A tyrosine stood among acidic residues on the surface of the target, an aminoglycoside phosphotransferase family protein from Macrococcus bohemicus. The site ran from there across a helix to the end of the chain, and the binder was a nanobody.

Target sequence: MCITTDETTYILMEHMKGSMLYEQYSKLKILDQIDFINQYEYSDNRVGYINDLKPDFKIFLKDELELERLVIDDYFDCEELFDALDTVALPEEAPKYVHGDFGYHNFIIQKEVLSVIDPTPMQNLILYELLFLYCSSPYDINDETLRAYYHYYLKYSWIDDKDFLIYASIIMALRLSTSTRHHPEDTAQYVTLLNELFKTV

Starting nanobody: DVQLVESGGGLVQPGGSLRLSCAASESTLSRYRIAWYRQGPGEQRELVAVIVRNGLPVYADSVKGRFTISRDNAKNMVYLLMSNLRPEDTAVYYCNRRARGPWGQGTQVTVSS

The two are predicted to dock like this:
């Protein structure tokens, strides 16, 4: 007995019950449940949104920073971020088809089990996916959780700890910019976090 | 590059107030967000407050409600008004537009009986 993928997918989505993940949810507990990102399929070597692919990850991030520069510059010297991006090594990881909007706002929790919804078509690194998740809530960001996410990433590809912090800082700055539009109550906390994170770079 | 000079530090009793000043010699400070940082004895440098380019302030939790950052574009100055000072506010205070430096000499604030 076979079920068509369209009908099965629609029925399964309607059966997904639970509540939206709250911002203070433990970042360490999320790590225990995201191993499904290992199952993502490899893409070609380009990075970005499907209709605007870039040659590599550093070019993708540079373009994202440029789009947000005027907003970020009100809160943090964006030239420091560009300078750091110029020094960082390009990650050796091969790109994949990723969720692309892998943040707290797209997680559903039911009886301690997490599910993710509403992907945006994107080719990117697991590094981007992971750091987007980490930065998507301003809570539970500290030395312990940052170190845990760094060690989690090392299961996929090697990266120097300084380079990991640079990429984390850049993605944090992009989330700071997002917060000014969608969660302005969080912006002050992101300013503090970005300054604390970047001082070690 | 922007050269910034901190001043206004000193010795003050607990509960007292001080106003720190941040001046630039050849730059217009209104073009930049400016932040105050502090470094206590044996501690890492930490953010205290930021004033963004349009004048909105941002504060670290440890100083919220006690410190006020402000900007006077006519005088080309940024200030940190520190009220209700506590012994744990003892530090060298720096202003900077950047998070990593270079750093000026700073200005010492000591809160002690």
């Amino acid at each position: 007995m076979c079920i068509t993928t369209d009908e099965t997918t629609y029925i399964l989505m309607e059966h997904m019950k639970g509540s939206m993940l709250y911002e203070q949810y433990s970042k360490l507990k999320i790590l225990d449940q995201i191993d499904f990102i290992n199952q993502y399929e490899y893409s070609d070597n380009r990075v970005g949104y499907i209709n605007d692919l870039k040659p590599d990850f550093k070019i993708f991030l540079k373009d994202e920073l440029e789009l947000e520069r005027l907003v970020i510059d009100d809160y943090f010297d964006c030239e420091e971020l560009f300078d750091a991006l110029d020094t960082v090594a390009l990650p050796e990881e091969a790109p994949k088809y990723v969720h692309g909007d892998f943040g707290y706002h797209n997680f559903i929790i039911q009886k301690e089990v997490l599910s993710v919804i509403d992907p945006t078509p994107m080719q990117n690194l697991i590094l981007y996916e992971l750091l987007f998740l980490y930065c998507s809530s301003p809570y539970d960001i500290n030395d312990e959780t940052l170190r845990a996410y760094y060690h989690y990433y090392l299961k996929y590809s090697w990266i120097d700890d300084k380079d990991f912090l640079i990429y984390a800082s850049i993605i944090m700055a992009l989330r700071l910019s997002t917060s000014t539009r969608h969660h302005p109550e969080d912006t002050a906390q992101y300013v503090t976090l970005l300054n604390e994170l970047f001082k070690t770079v | 590059d922007v050269q910034l000079v901190e001043s206004g530090g000193g010795l003050v009793q607990p509960g007292g107030s001080l106003r720190l000043s941040c001046a630039a010699s050849e730059s217009t400070l209104s073009r930049y967000r400016i932040a105050w940082y502090r470094q206590g004895p044996g501690e890492q440098r930490e953010l205290v407050a930021v004033i963004v380019r349009n004048g909105l302030p941002v504060y670290a939790d440890s100083v919220k409600g006690r410190f006020t950052i402000s900007r006077d574009n006519a005088k080309n100055m940024v200030y940190l008004l520190m009220s209700n000072l506590r012994p744990e506010d003892t530090a060298v205070y720096y202003c900077n537009r950047r998070a990593r430096g270079p750093w000026g000499q700073g200005t010492q604030v000591t809160v002690s009986s």

The effects described come from structure prediction, as do the poses, and real binding may differ. Numbering is sequential along each chain, with no antibody scheme applied.

At the start, the nanobody's CDR1 and CDR2 lay against target Tyr75, its CDR3 faced Asp77, Glu80, Asp83 and the chain's end, and its framework met Thr192, Asn195 and Lys199. Each design was compared with its parent, the best design up to that point.

## Design 1: V50A/A99F

V50A/A99F scored far below the parent. Val50 in CDR2 had only grazed target Val191, while Ala99 in CDR3 had rested against Phe76 and Phe198 and hydrogen bonded to Glu80 through its backbone. The variant had no reliable pose. A phenyl ring may have been too large for the space a methyl had filled, though the two changes could not be separated.

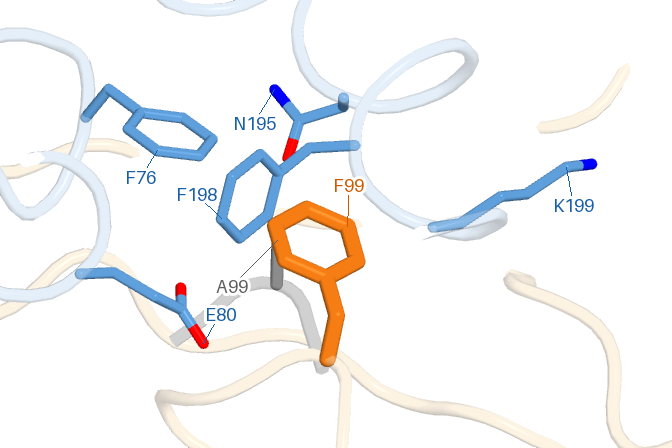
A99F near target Phe76, Glu80 and Phe198, with the old side chain in gray, the new one in orange and target residues in blue. The close-ups each come from a single predicted structure, whose polar contacts are dashed; the description keeps to bonds found in a majority of the models.

## Design 2: R98A

R98A was predicted to be severely damaging. Arg98 in CDR3 had formed salt bridges with target Asp77 and Asp83 and lain along Glu80. Alanine had neither the charge nor the reach to do this, which probably explained why the nanobody could no longer be placed with confidence.

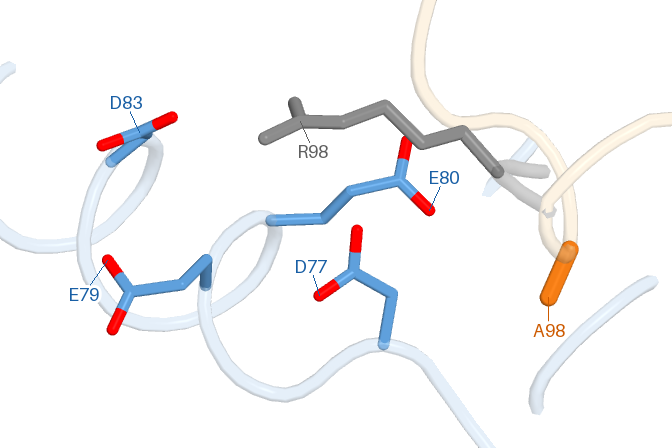
R98A laid onto the parent's pose, with target Asp77, Glu80 and Asp83.

## Design 3: R53F/R97T

With R53F/R97T, predicted affinity decreased sharply. Arg53 in CDR2 had leaned on target Asp73 and paired with Asp74, and Arg97 in CDR3 had paired with Asp77. Neither replacement could form a salt bridge, and no convincing complex emerged. Removing two positive charges opposite an acidic surface was the likely cause, although the share of each was unknown.

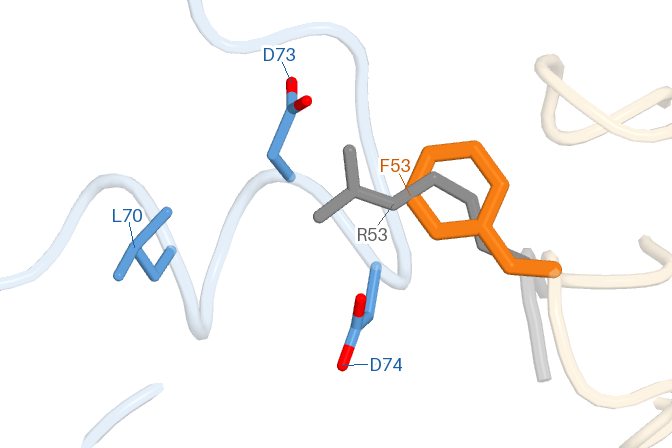
R53F beside target Asp73 and Asp74.

## Design 4: R33T/Y59F

R33T/Y59F was computed to be highly unfavorable. Arg33 in CDR1 had linked two parts of the site, lying against target Tyr75 and Phe76 while hydrogen bonding to Asn195. Tyr59 in CDR2 had merely brushed Thr192. The variant's placement was uncertain. Threonine seemed too short to span that gap, but the loss of the Tyr59 hydroxyl could also have contributed.

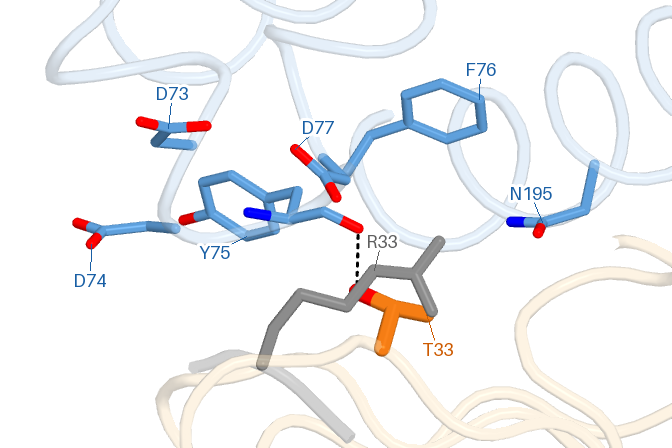
R33T with target Tyr75, Phe76 and Asn195.

## Design 5: R100Y

The single change R100Y scored well below the parent, by a large margin. Arg100 in CDR3 had run alongside target Phe198, Lys199 and Val201, with its backbone hydrogen bonded to Glu80. Tyrosine gave no trustworthy pose. In principle it could have kept the backbone bond, so the result suggested a need for arginine's flexible chain or positive charge next to the target's C-terminus.

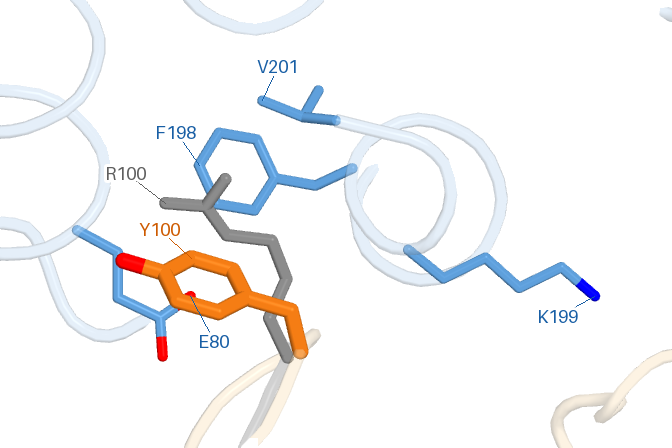
R100Y among target Glu80, Phe198, Lys199 and Val201.

## Design 6: Y59L/R98L

Predicted affinity decreased greatly with Y59L/R98L. The changes replaced Tyr59, at the margin near target Thr192, and Arg98, the partner of Asp77 and Asp83. The model did not settle on a binding mode. Leucine offered hydrocarbon bulk but nothing for the carboxylates to pair with, consistent with R98A, although Y59L was not tested alone.

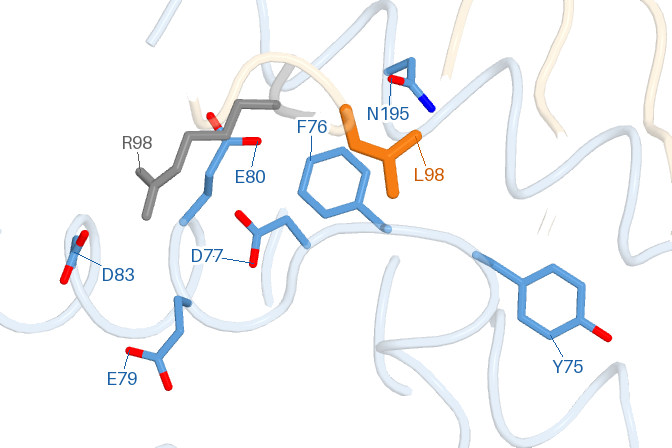
R98L superimposed on the parent's pose, near target Asp77, Glu80 and Asp83.

## Design 7: V52A

V52A was predicted to be advantageous. In CDR2, the alanine stayed in contact with target Tyr75, as valine had been, and the nanobody's Leu56 now also settled against that tyrosine. The smaller side chain may have let the loop close around the ring a little differently. This design became the parent.

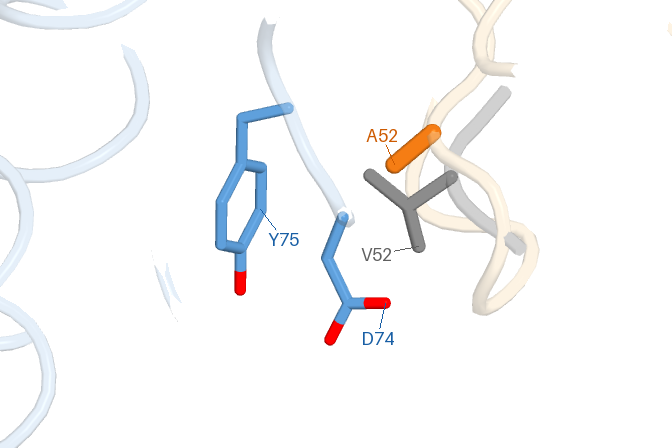
V52A next to target Asp74 and Tyr75.

## Design 8: R98Q

On the V52A parent, R98Q was computed to be unfavorable. Glutamine still lay against target Asp77 and Glu80 and made a hydrogen bond to Asp77, but the salt bridges to Asp77 and Asp83 were gone. A neutral amide apparently made only a partial substitute for a charged group that reached both carboxylates. Arg98 was kept.

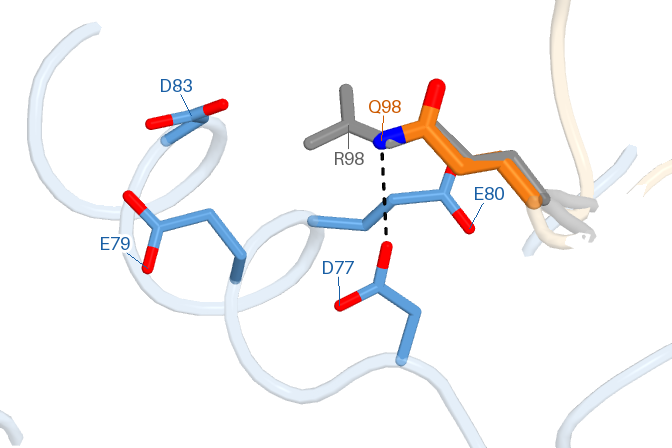
R98Q facing target Asp77, Glu80 and Asp83.

## Design 9: A52V/P57I

A52V/P57I scored above the parent. The restored Val52 touched target Asp74 as well as Tyr75, while position 57, also in CDR2, made no consistent contact as either proline or isoleucine. Elsewhere, the nanobody's Tyr37 moved its hydrogen bond to the backbone of target Asn195 and met Lys199, and Val50 came against Asn195. Arg33 lost its contact with Tyr75, including a hydrogen bond to that residue's backbone.

This design became the parent. It differed from the start only by P57I, so that change was beneficial in the model when position 52 was valine. Direct contacts did not explain why; replacing a rigid proline may have let CDR2 adjust.

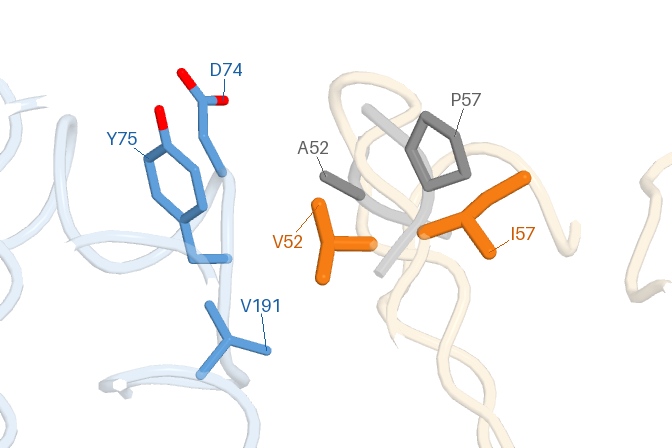
A52V and P57I with target Asp74, Tyr75 and Val191.

## Design 10: N54L

N54L was predicted to be very damaging. Asn54 in CDR2 had nestled against target Asp74 and Tyr75, making a backbone-to-backbone hydrogen bond with the first and another hydrogen bond with the second. With leucine, the complex could not be modelled reliably. Although similar in size, leucine lacked the polar amide, and it may also have suited the loop's backbone shape less well.

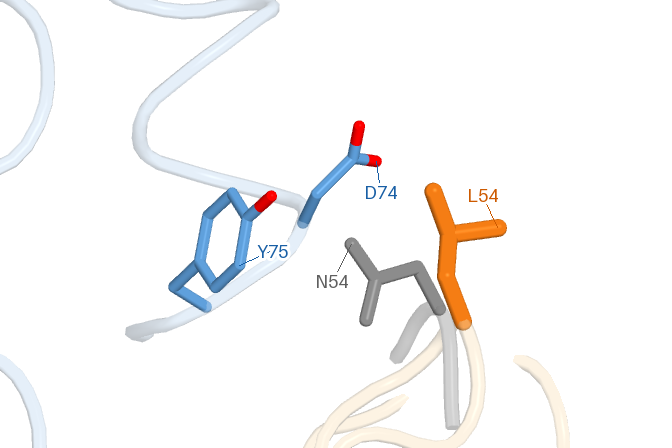
N54L beside target Asp74 and Tyr75.

## Design 11: R100P

R100P brought a large decrease in predicted affinity. In this parent, Arg100 touched target Glu80, Phe198 and Val201, hydrogen bonding through its own backbone to Glu80 and also to the backbone of Val201. No dependable pose remained. Like tyrosine, proline removed the long charged side chain, and it additionally lacked the backbone NH that had probably served Glu80.

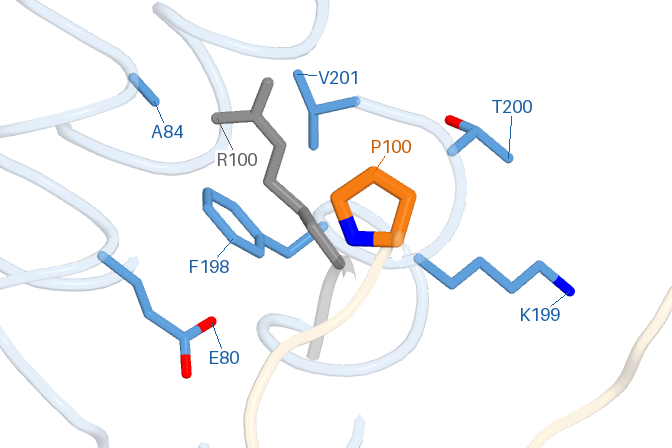
R100P with target Glu80, Phe198 and Val201.

## Design 12: G101Q

Predicted affinity increased with G101Q. Gly101 in CDR3 had made no lasting contact, whereas Gln101 hydrogen bonded to target Thr200 through its backbone. The neighboring Ala99 gained a backbone-to-backbone bond with Thr200, and Arg100 gave up its packing on Val201 to lie against Lys199 and bond to its backbone. Since the new bonds all involved main-chain atoms, replacing a flexible glycine may have steadied the loop against the target's tail. G101Q was carried forward with P57I.

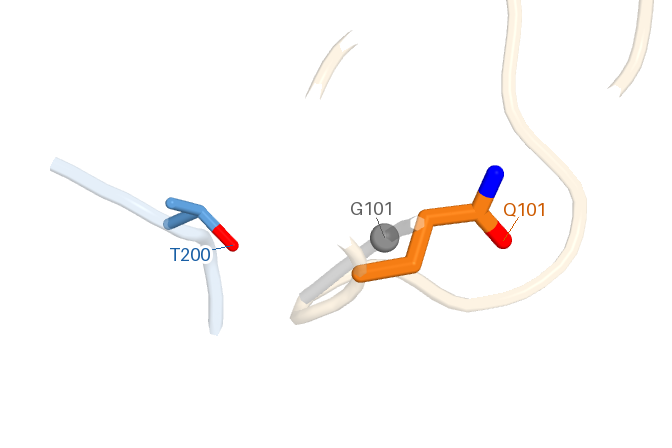
G101Q near target Thr200.

## Design 13: R98Q

R98Q, now on the P57I/G101Q parent, scored far lower than that parent. Arg98 had again been bridging target Asp77 and Asp83 and resting on Glu80. Unlike design 8, this variant had no credible pose. The added bonds to the tail evidently did not make up for the lost charge, and the contacts did not reveal why the penalty was larger here.

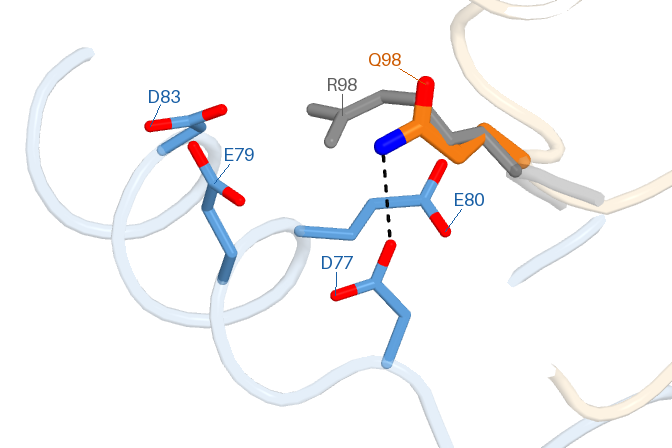
R98Q in the P57I/G101Q background, with target Asp77, Glu80 and Asp83.

## Design 14: T28S/R98Q

The pair T28S/R98Q was computed to be strongly unfavorable. Thr28 in CDR1 had no regular partner on the target, while the change at 98 again removed the salt bridges to Asp77 and Asp83. The pose was unresolved. R98Q alone had done the same to this parent, so it was enough to account for the result, and serine offered no visible rescue.

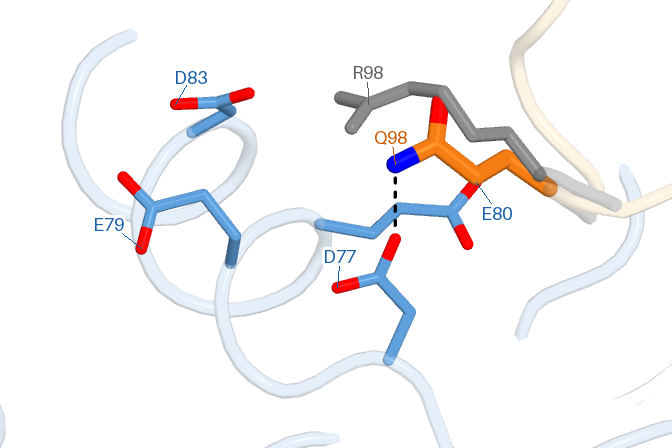
R98Q from the T28S/R98Q design, near target Asp77, Glu80 and Asp83.

## Design 15: R33Q

R33Q was predicted to be heavily damaging. Arg33 had still been packed against target Phe76 and hydrogen bonded to Asn195, and with glutamine the nanobody found no well-defined position. Glutamine could form hydrogen bonds but was shorter and uncharged. Together with the design containing R33T, this suggested that polarity alone was insufficient here.

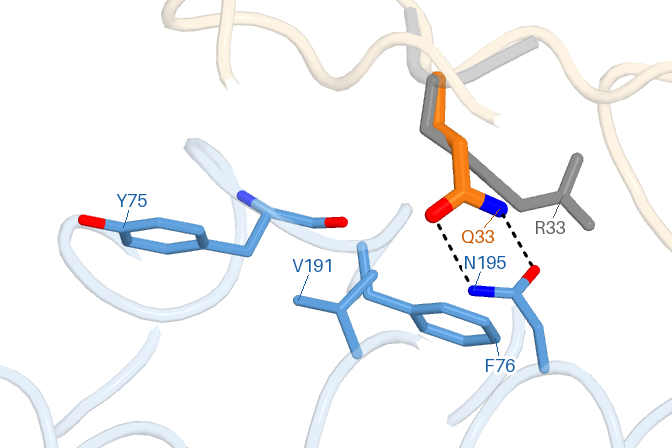
R33Q among target Tyr75, Phe76 and Asn195.

## What the predictions favored

Design 12 was the best overall. It differed from the start by P57I/G101Q and scored far above it, with an interface predicted at moderate confidence.

Final nanobody: DVQLVESGGGLVQPGGSLRLSCAASESTLSRYRIAWYRQGPGEQRELVAVIVRNGLIVYADSVKGRFTISRDNAKNMVYLLMSNLRPEDTAVYYCNRRARQPWGQGTQVTVSS

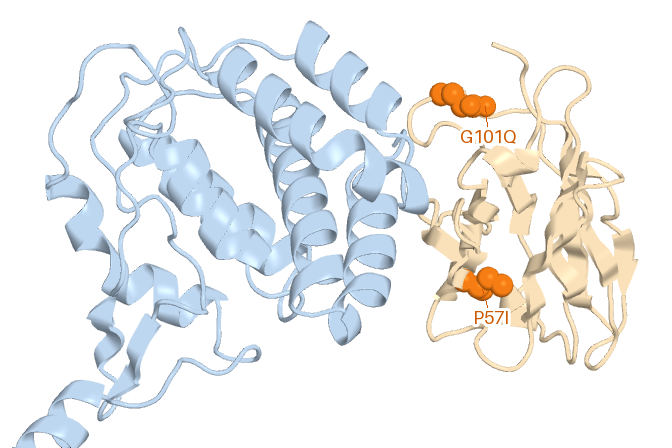
The final complex, with the target in pale blue, the nanobody in pale orange and the changed side chains as orange spheres.

The predictions favored long, positively charged side chains against this acidic site. The clearest case was the nanobody's Arg98, between target Asp77 and Asp83, where every design carrying alanine, leucine or glutamine fell behind. Single changes also supported Arg33, spanning Phe76 and Asn195, and Arg100, along Glu80, Phe198 and Lys199. Arg53 and Arg97, near Asp74 and Asp77, were tested only together, as were Val50 and the small Ala99 that lay against the target's two phenylalanines.

Around target Tyr75, the model preferred a polar Asn54 and accepted a small aliphatic residue at 52, with Leu56 alongside. Framework Tyr37, Arg45, Leu47 and Trp103 met the final helix and tail but were never varied. The retained gains came from positions that had made no steady contact: isoleucine for proline at 57, and glutamine for glycine at 101, which brought backbone bonds to Thr200. The changes to avoid, by these predictions, were neutral replacements for the interface arginines, leucine at 54, and an aromatic ring or proline at 100.